A minibinder against an SRPBCC family protein

The target is an SRPBCC family protein from Actinomycetota, or possibly one domain of it. Its site combines helices rich in charged side chains with strands that offer aromatic and aliphatic surface.

Target sequence: MKLSDGPSTSASVEIEAPADTVFRIVSDLNTPAHSSSEFRGAEWLDGAEPGVGARFRGRNEHPAIGAWETVAEVVAYEPNRVFGYEIPNDDGPPGATWQYTIDERDAGVLLTQSVQMGPGPSGISKAIEMMPEKEDRILQRRLQEHTTNIEANLQTIKRLAEEAGAS

Starting binder, 85 residues: SMTLREETRKEMAEDFFDLLMDALDASGGSMTYDQMAEALVPIVIKLRKKYNVDYPPLETASSNDEIEEVAEEFLRELLKETDEQ

Co-folded model of the target and the binder:
Amino acid sequence: MKLSDGPSTSASVEIEAPADTVFRIVSDLNTPAHSSSEFRGAEWLDGAEPGVGARFRGRNEHPAIGAWETVAEVVAYEPNRVFGYEIPNDDGPPGATWQYTIDERDAGVLLTQSVQMGPGPSGISKAIEMMPEKEDRILQRRLQEHTTNIEANLQTIKRLAEEAGAS
Amino acid sequence: SMTLREETRKEMAEDFFDLLMDALDASGGSMTYDQMAEALVPIVIKLRKKYNVDYPPLETASSNDEIEEVAEEFLRELLKETDEQ
């Protein structure tokens, strides 16, 4: 497995809530505050309204690695159905692509979150550069970490959406 | 200039792998290439403290770019395969 193959993972959860409730939660830039101790906030850039081409900045901090900010660009936006964004590079392909999709069900929705790594450079590219012979091992472990984090994030979104519907 | 026993070097390299993967996980996949390069510095400091490596202090470098270069050179020497035995 190589980063240039665009390795990806996803998970899904059934949520007993309307699509518009779930979409509001997944497209709210501050939703990660409910599940991430690293998250320090996010805001739309340049007065952008949500939609394809809009950019946002997320702020993060961790004791082991310090503080960082990342800019993302929305590449998919269909209210109540799709919210997706890239982590862009100055040139060439993005470093990652994240997406939520919402599929309506009889009593709620199926929410899927996915990530594709690469195919462009990112933080994982630096790890691979330091240990090129371990590229497959790095990617396999990173896919496991992403899947675990996606599953946990989906459970948080399920709780938030179902609580909002109950009020 | 690193003269660690091969067994210690291998153990240290595996600890580096784990620290690096932990940093990637903490970043949530949001760090750029350059941001991860900067993050190698605190990882190297933590690794050197655990193994009591007294390699020249990174904080004596005159710029962030120099600090990163010293940390990366340390890591390249650490991660270099040294024999076929």
């Amino acid at each position: 497995m190589k980063l240039s193959d665009g390795p990806s993972t996803s998970a899904s959860v059934e949520i007993e809530a309307p699509a518009d409730t779930v979409f509001r939660i997944v497209s709210d830039l501050n939703t990660p505050a409910h599940s991430s101790s690293e998250f320090r906030g996010a805001e739309w850039l340049d007065g952008a309204e949500p939609g394809v081409g809009a950019r946002f900045r997320g702020r993060n901090e961790h004791p082991a690695i310090g503080a960082w900010e990342t800019v993302a660009e929305v590449v998919a936006y269909e209210p109540n159905r799709v919210f997706g964004y890239e982590i862009p590079n100055d040139d060439g392909p993005p470093g990652a692509t994240w997406q939520y999709t919402i599929d309506e069900r009889d009593a709620g929705v199926l929410l899927t979150q996915s990530v594709q790594m690469g195919p462009g450079p990112s933080g994982i590219s630096k790890a691979i550069e330091m240990m090129p012979e371990k590229e497959d091992r790095i990617l396999q472990r990173r896919l496991q970490e992403h899947t675990t984090n996606i599953e946990a994030n989906l459970q948080t979104i399920k709780r938030l959406a179902e609580e909002a519907g109950a009020s | 200039s690193m003269t660690l026993r091969e067994e210690t070097r291998k153990e240290m390299a595996e600890d580096f792998f784990d620290l690096l993967m932990d940093a990637l996980d903490a970043s949530g996949g949001s760090m750029t290439y350059d941001q991860m390069a900067e993050a190698l510095v605190p990882i190297v400091i933590k690794l050197r403290k655990k193994y009591n490596v007294d390699y020249p202090p990174l904080e004596t470098a005159s710029s962030n770019d120099e600090i990163e270069e010293v940390a990366e050179e340390f890591l390249r020497e650490l991660l270099k395969e040294t024999d076929e035995q």

The binder's first helix lies along target I138, R141 and R142, the following loop reaches the target's strands at W68 and T70, and its second and fourth helices meet target K126, E129 and M130. Every complex is predicted, and effects on binding are judged from computed interfaces, not measured. Each round makes several replacements together in the incumbent, the best binder so far.

Round 1 tries D25K, G28M, Y33N and A39V, which are expected to hurt badly. The binder cannot be placed reliably, so its new contacts are unknown. Lysine may be repelled by target R142, formerly paired with D25, and asparagine lacks the ring that covered target S125, K126 and E129.

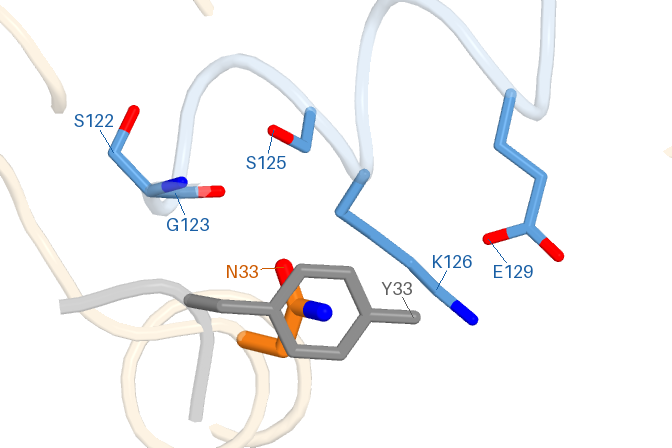
Y33N near target S125, K126 and E129, with the old side chain gray, the new one orange and target residues blue. Each close-up shows one of several predicted models, with close polar atoms joined by dashes; the description keeps to bonds found in a majority of the models.

In round 2, Y33F, L40F, E72I and L75F are expected to hurt. F33 keeps the ring contacts but, lacking a hydroxyl, loses the hydrogen bond to target E129. I72 gives up a salt bridge to target K126. F40 and I72 both touch target M130 while F75 only grazes it, so extra hydrophobic bulk apparently fails to repay the polar losses.

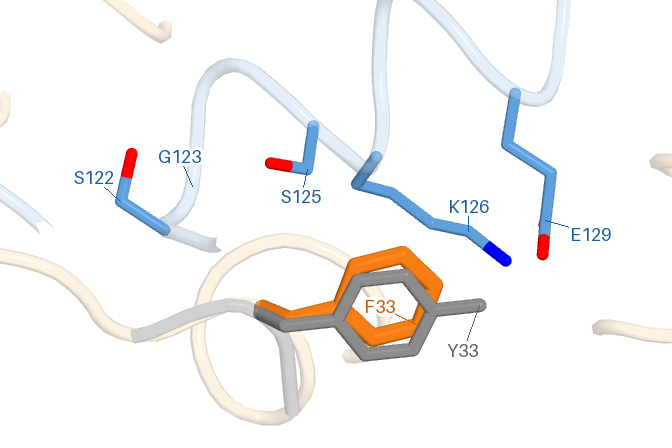
Y33F beside target S125, K126 and E129.

Round 3 brings M21K, A26I, G28I and M36Y, a set expected to hurt severely. No dependable binding geometry emerges. M21 had rested against target I138, R141 and R142, where a positive lysine is plausibly unwelcome, and the other replacements may add too much bulk.

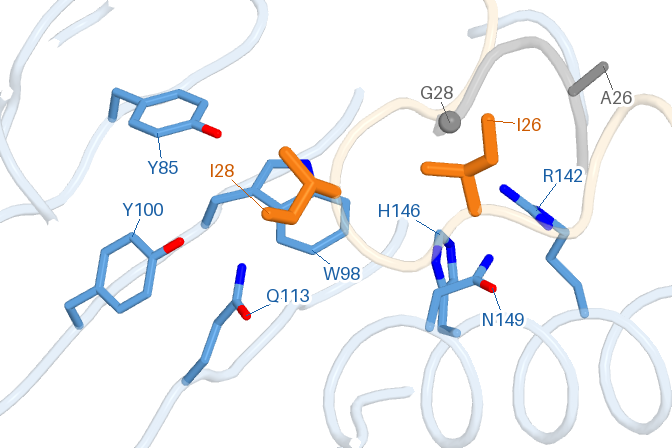
G28I and A26I, laid onto the earlier pose, near target W98, R142 and H146.

F17Y, A23P, G29P and M36L make up round 4 and are expected to hurt greatly. Y17 loses phenylalanine's contacts with target K134 and I138, suggesting that a hydroxyl fits poorly there. Both prolines find contacts but may distort the first helix and loop, where binder S30 loses its hydrogen bond to target W68.

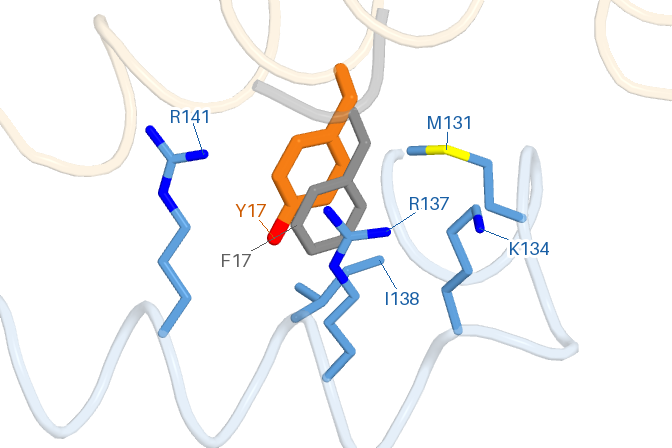
F17Y among target M131, K134, R137, I138 and R141.

Round 5 combines A26H, S27V, S30N and Y33D and is expected to hurt badly. Binder positions 26, 27 and 30 abandon target H62 and W68 for other partners. D33 only brushes the surface that tyrosine covered, probably being too short and sharing the charge of target E129.

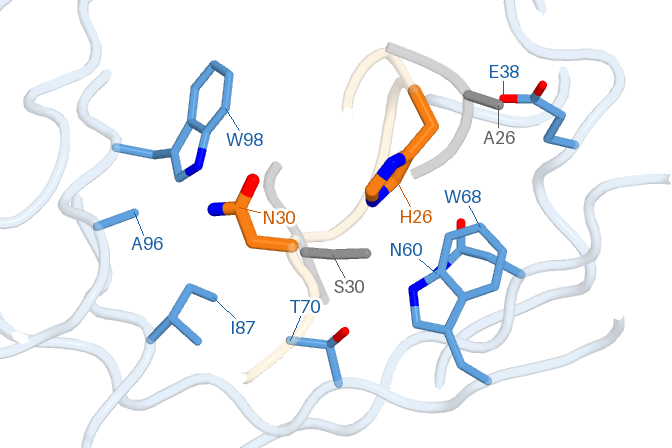
S30N and A26H with target E38, W68, T70 and I87.

With F17D, A23I, T32S and P42W, round 6 is expected to hurt severely. D17 forms salt bridges with target R137 and R141 but leaves M131 and I138, while I23 and W42 gain contacts around target H62. Charge pairing seems a poor substitute for the ring, especially as binder E14 and D22 lose their own salt bridges.

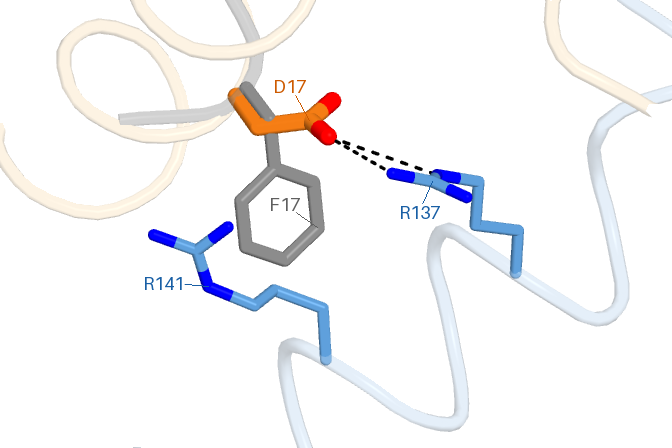
F17D by target R137 and R141, with the old binder laid onto the new pose.

Round 7 tests T3I, R48I, L75F and R76K, which are expected to hurt. Positions 3 and 48 make no lasting contact, and F75 still meets target M130. K76 drops arginine's salt bridge to target E129, perhaps through shorter reach, and binder L79 slips off target M130.

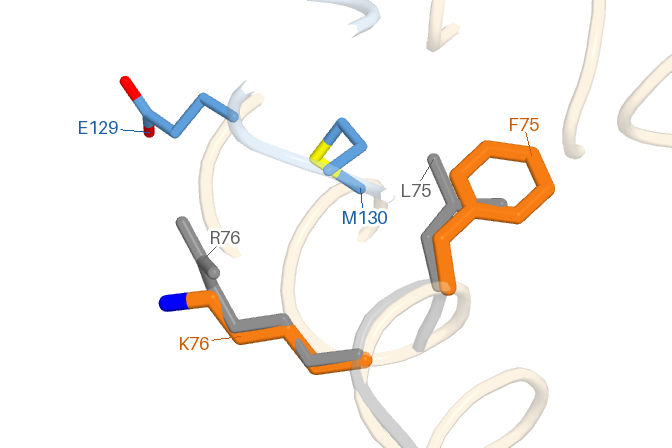
L75F and R76K near target E129 and M130.

For round 8, D18G, L20K, L75M and L79R are expected to hurt greatly. The prediction settles on no trustworthy arrangement. Glycine removes the salt bridge to target R141 and may loosen the first helix, while charges replace the leucines that faced nonpolar target A127, M130 and M131.

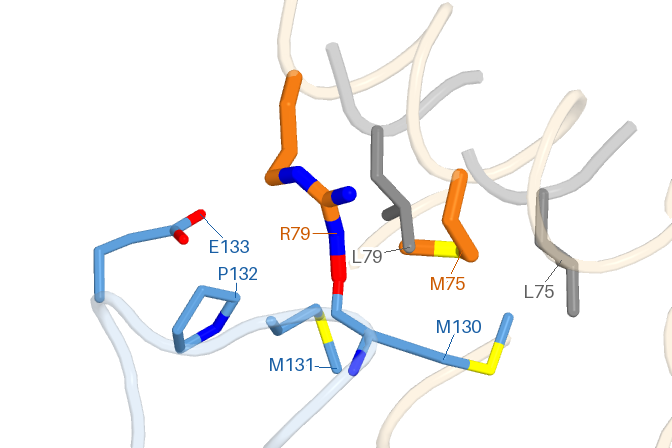
L79R and L75M near target M130, M131 and E133.

Round 9 introduces E14R, S27A, Q35R and E72F, together expected to hurt badly. The binder's salt bridges from E14 to target R137 and from E72 to target K126 disappear. R35 bonds to the target backbone at I65 and A67 instead of E69. Becoming more positive may disfavor the binder against these basic helices.

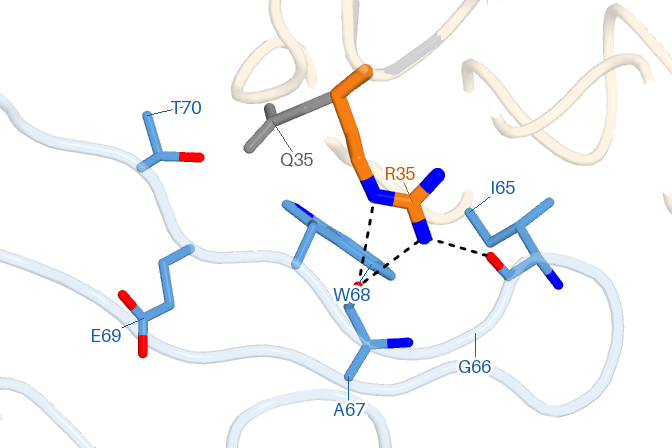
Q35R alongside target I65, A67, W68 and E69.

In round 10, D18N, Y33R, A37N and E72Q are expected to make little difference, and the incumbent stays. N18 holds target R141 through a hydrogen bond, R33 forms a salt bridge with target E129, and N37 bonds to target K126 as Q72 lets go. Keeping the same partners through different chemistry may explain the tie.

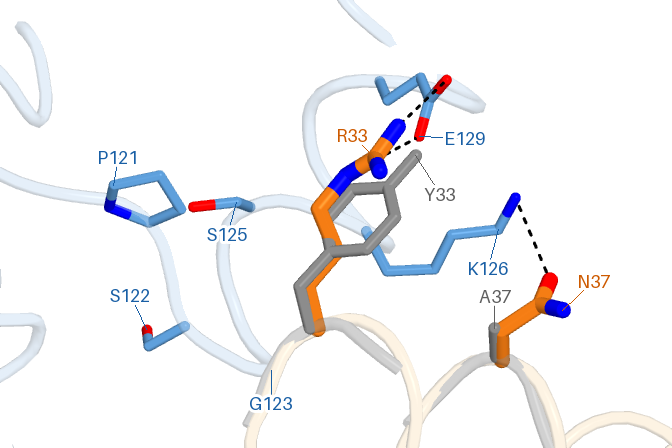
Y33R and A37N with target K126 and E129.

L24F, Q35M, E72N and R76Y follow in round 11 and are expected to hurt severely. F24 adds contact with target A127 but loses the backbone hydrogen bond to target R142. The other replacements surrender polar links to target E69, K126 and E129, a combined loss that probably outweighs the added packing.

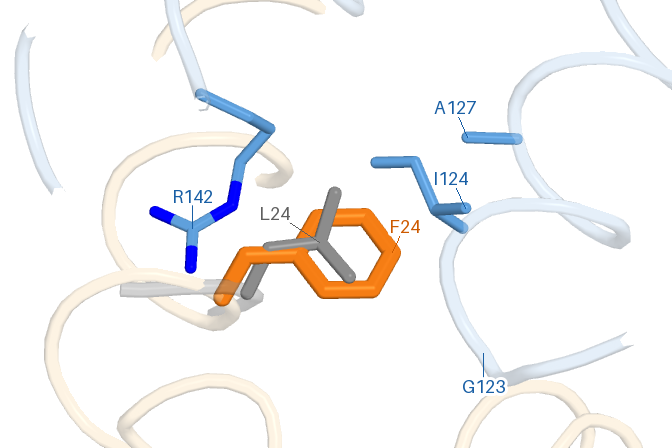
L24F among target G123, I124, A127 and R142.

Round 12 tries D25K, S27R, Y33F and L75F and is expected to hurt greatly. The binder's placement is too uncertain to read contacts. As in round 1, lysine replaces the partner of target R142, which suggests repulsion without isolating it.

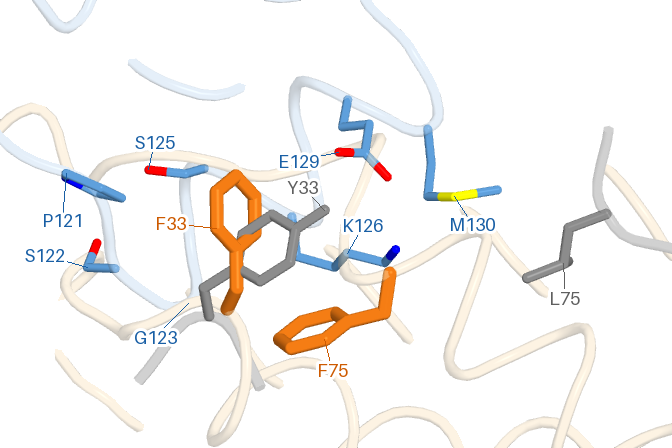
Y33F and L75F, laid onto the earlier pose, near target K126, E129 and M130.

Round 13 brings L20V, S27G, S30T and T60K, a set expected to help. V20 keeps target A127 and adds M131. T30 trades a hydrogen bond to target W68 for contact with I87 while still bonding to T70, which suits a side chain bearing both a methyl and a hydroxyl. G27 largely withdraws from target W68, K60 stays off the interface, and binder E72 loses its salt bridge. No single replacement can take the credit, and all four pass into the new incumbent.

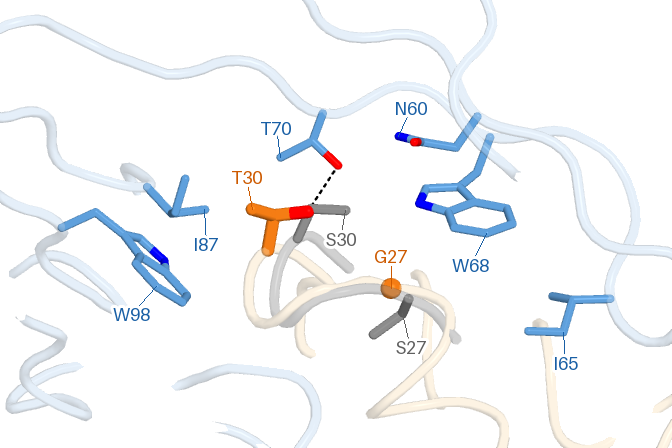
S30T and S27G beside target W68, T70 and I87.

In round 14, F17Y, P42V, L75Y and E81G are expected to hurt badly. The binder shifts, Y17 loses target R137, I138 and R141, and Y75 moves from target M130 to M131. Positions 42 and 81 hardly engage the target. Again, a hydroxyl at position 17 seems hard to accommodate.

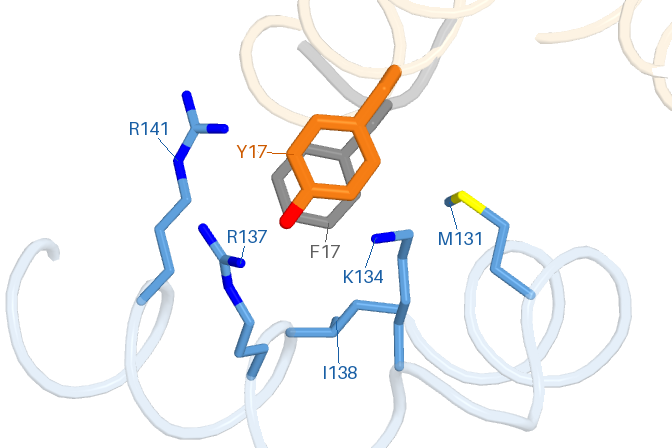
F17Y with target M131, K134, R137, I138 and R141.

Round 15 combines L24I, Y33D, Q35E and L79E, which are expected to hurt severely. The first three lose hydrogen bonds to target R142, E129 and E69, respectively. E79 exchanges nonpolar contact with target M130 for a salt bridge to K134, but sits near the like charge of target E133, which may cancel that gain.

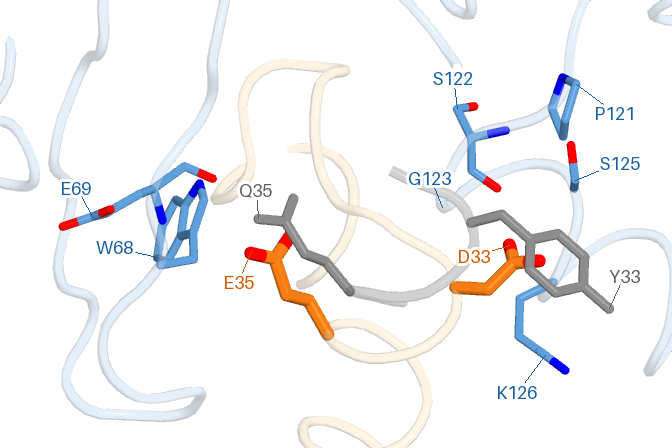
Y33D and Q35E near target W68, E69, S125 and K126.

D25N, A37K, R48M and L58F make up round 16 and are expected to help. N25 replaces the salt bridge to target R142 with a hydrogen bond and keeps its bond to target N149. Being neutral, it plausibly relieves repulsion from target E145. K37 stays against target K126, whose salt bridge with binder E72 returns. M48 and F58 make no lasting contact, though they could act through the fold. All four join the incumbent, their separate effects unresolved.

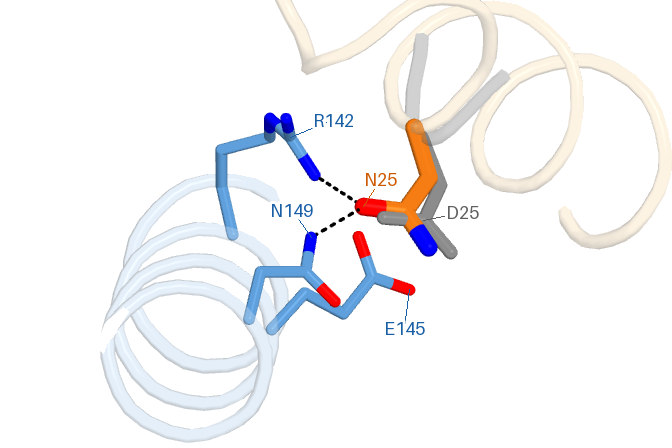
D25N among target R142, E145 and N149.

Round 17 tests M21Y, L24H, N25W and M36F, together expected to hurt greatly. The binder changes position, with H24 leaving target G123, I124 and R142, and W25 losing the hydrogen bonds to target R142 and N149. The rings are probably too bulky for this closely fitted region.

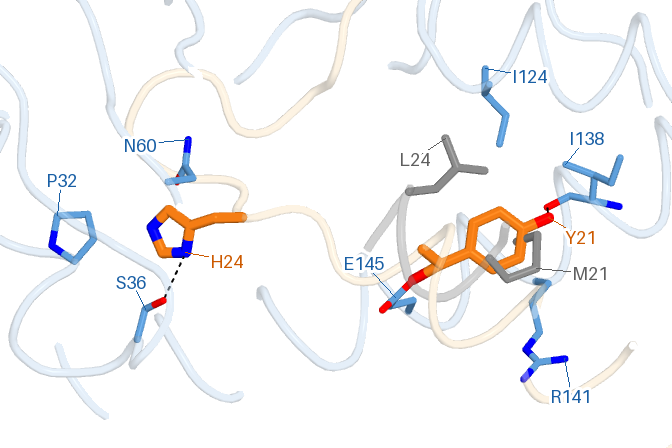
M21Y and L24H with target S36, I124, I138, R141 and E145.

With E6K, E14D, E81G and T82A, round 18 is expected to leave binding about the same, and the incumbent stays. The shorter D14 loses the salt bridge to target R137, suggesting that this link is dispensable. The other positions lie off the interface.

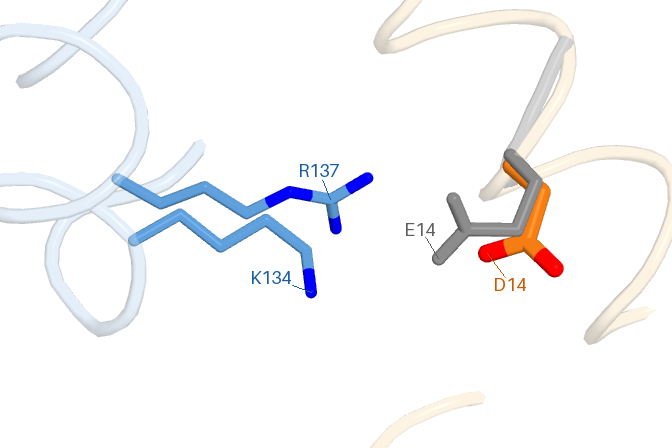
E14D near target K134 and R137.

The best design overall comes from round 16 and carries L20V, D25N, S27G, S30T, A37K, R48M, L58F and T60K. It is predicted to bind better than the start, with a confidently modelled interface.

Final binder: SMTLREETRKEMAEDFFDLVMDALNAGGGTMTYDQMKEALVPIVIKLMKKYNVDYPPFEKASSNDEIEEVAEEFLRELLKETDEQ

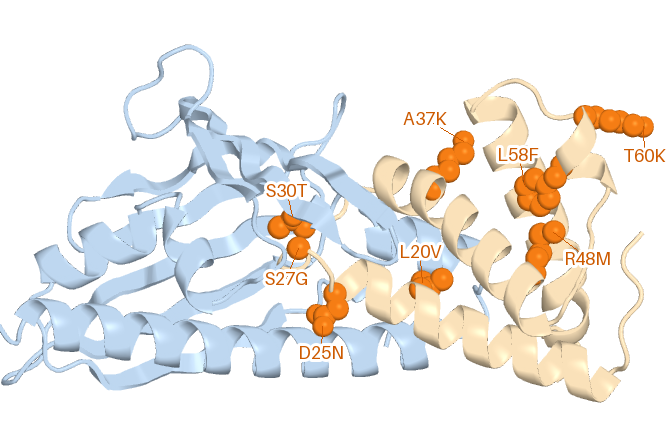
The final complex, with the target pale blue, the binder pale orange and side chains that differ from the start as orange spheres.

The predictions favor a first helix with a fitted nonpolar face: F17 against target M131 and I138, V20 on target A127 and M131, M21 on target I138, and L24 by target I124. They favor neutral, hydrogen-bonding N25 between target R142 and E145, followed by a loop with small G27 and with T30 on target T70 and I87. Binder position 33 appears to need a long side chain that bonds to target E129, such as tyrosine or arginine, while Q35 holds the target backbone at E69 and leucines 40 and 75 cover target M130.

Because replacements come in groups, the cautions are also inferences. The predictions disfavor polar groups at binder position 17, lysine at 20, 21 or 25, rings at 24 or 75, short polar residues at 33 and charge at 79. They also weigh against trading established hydrogen bonds for hydrophobic bulk.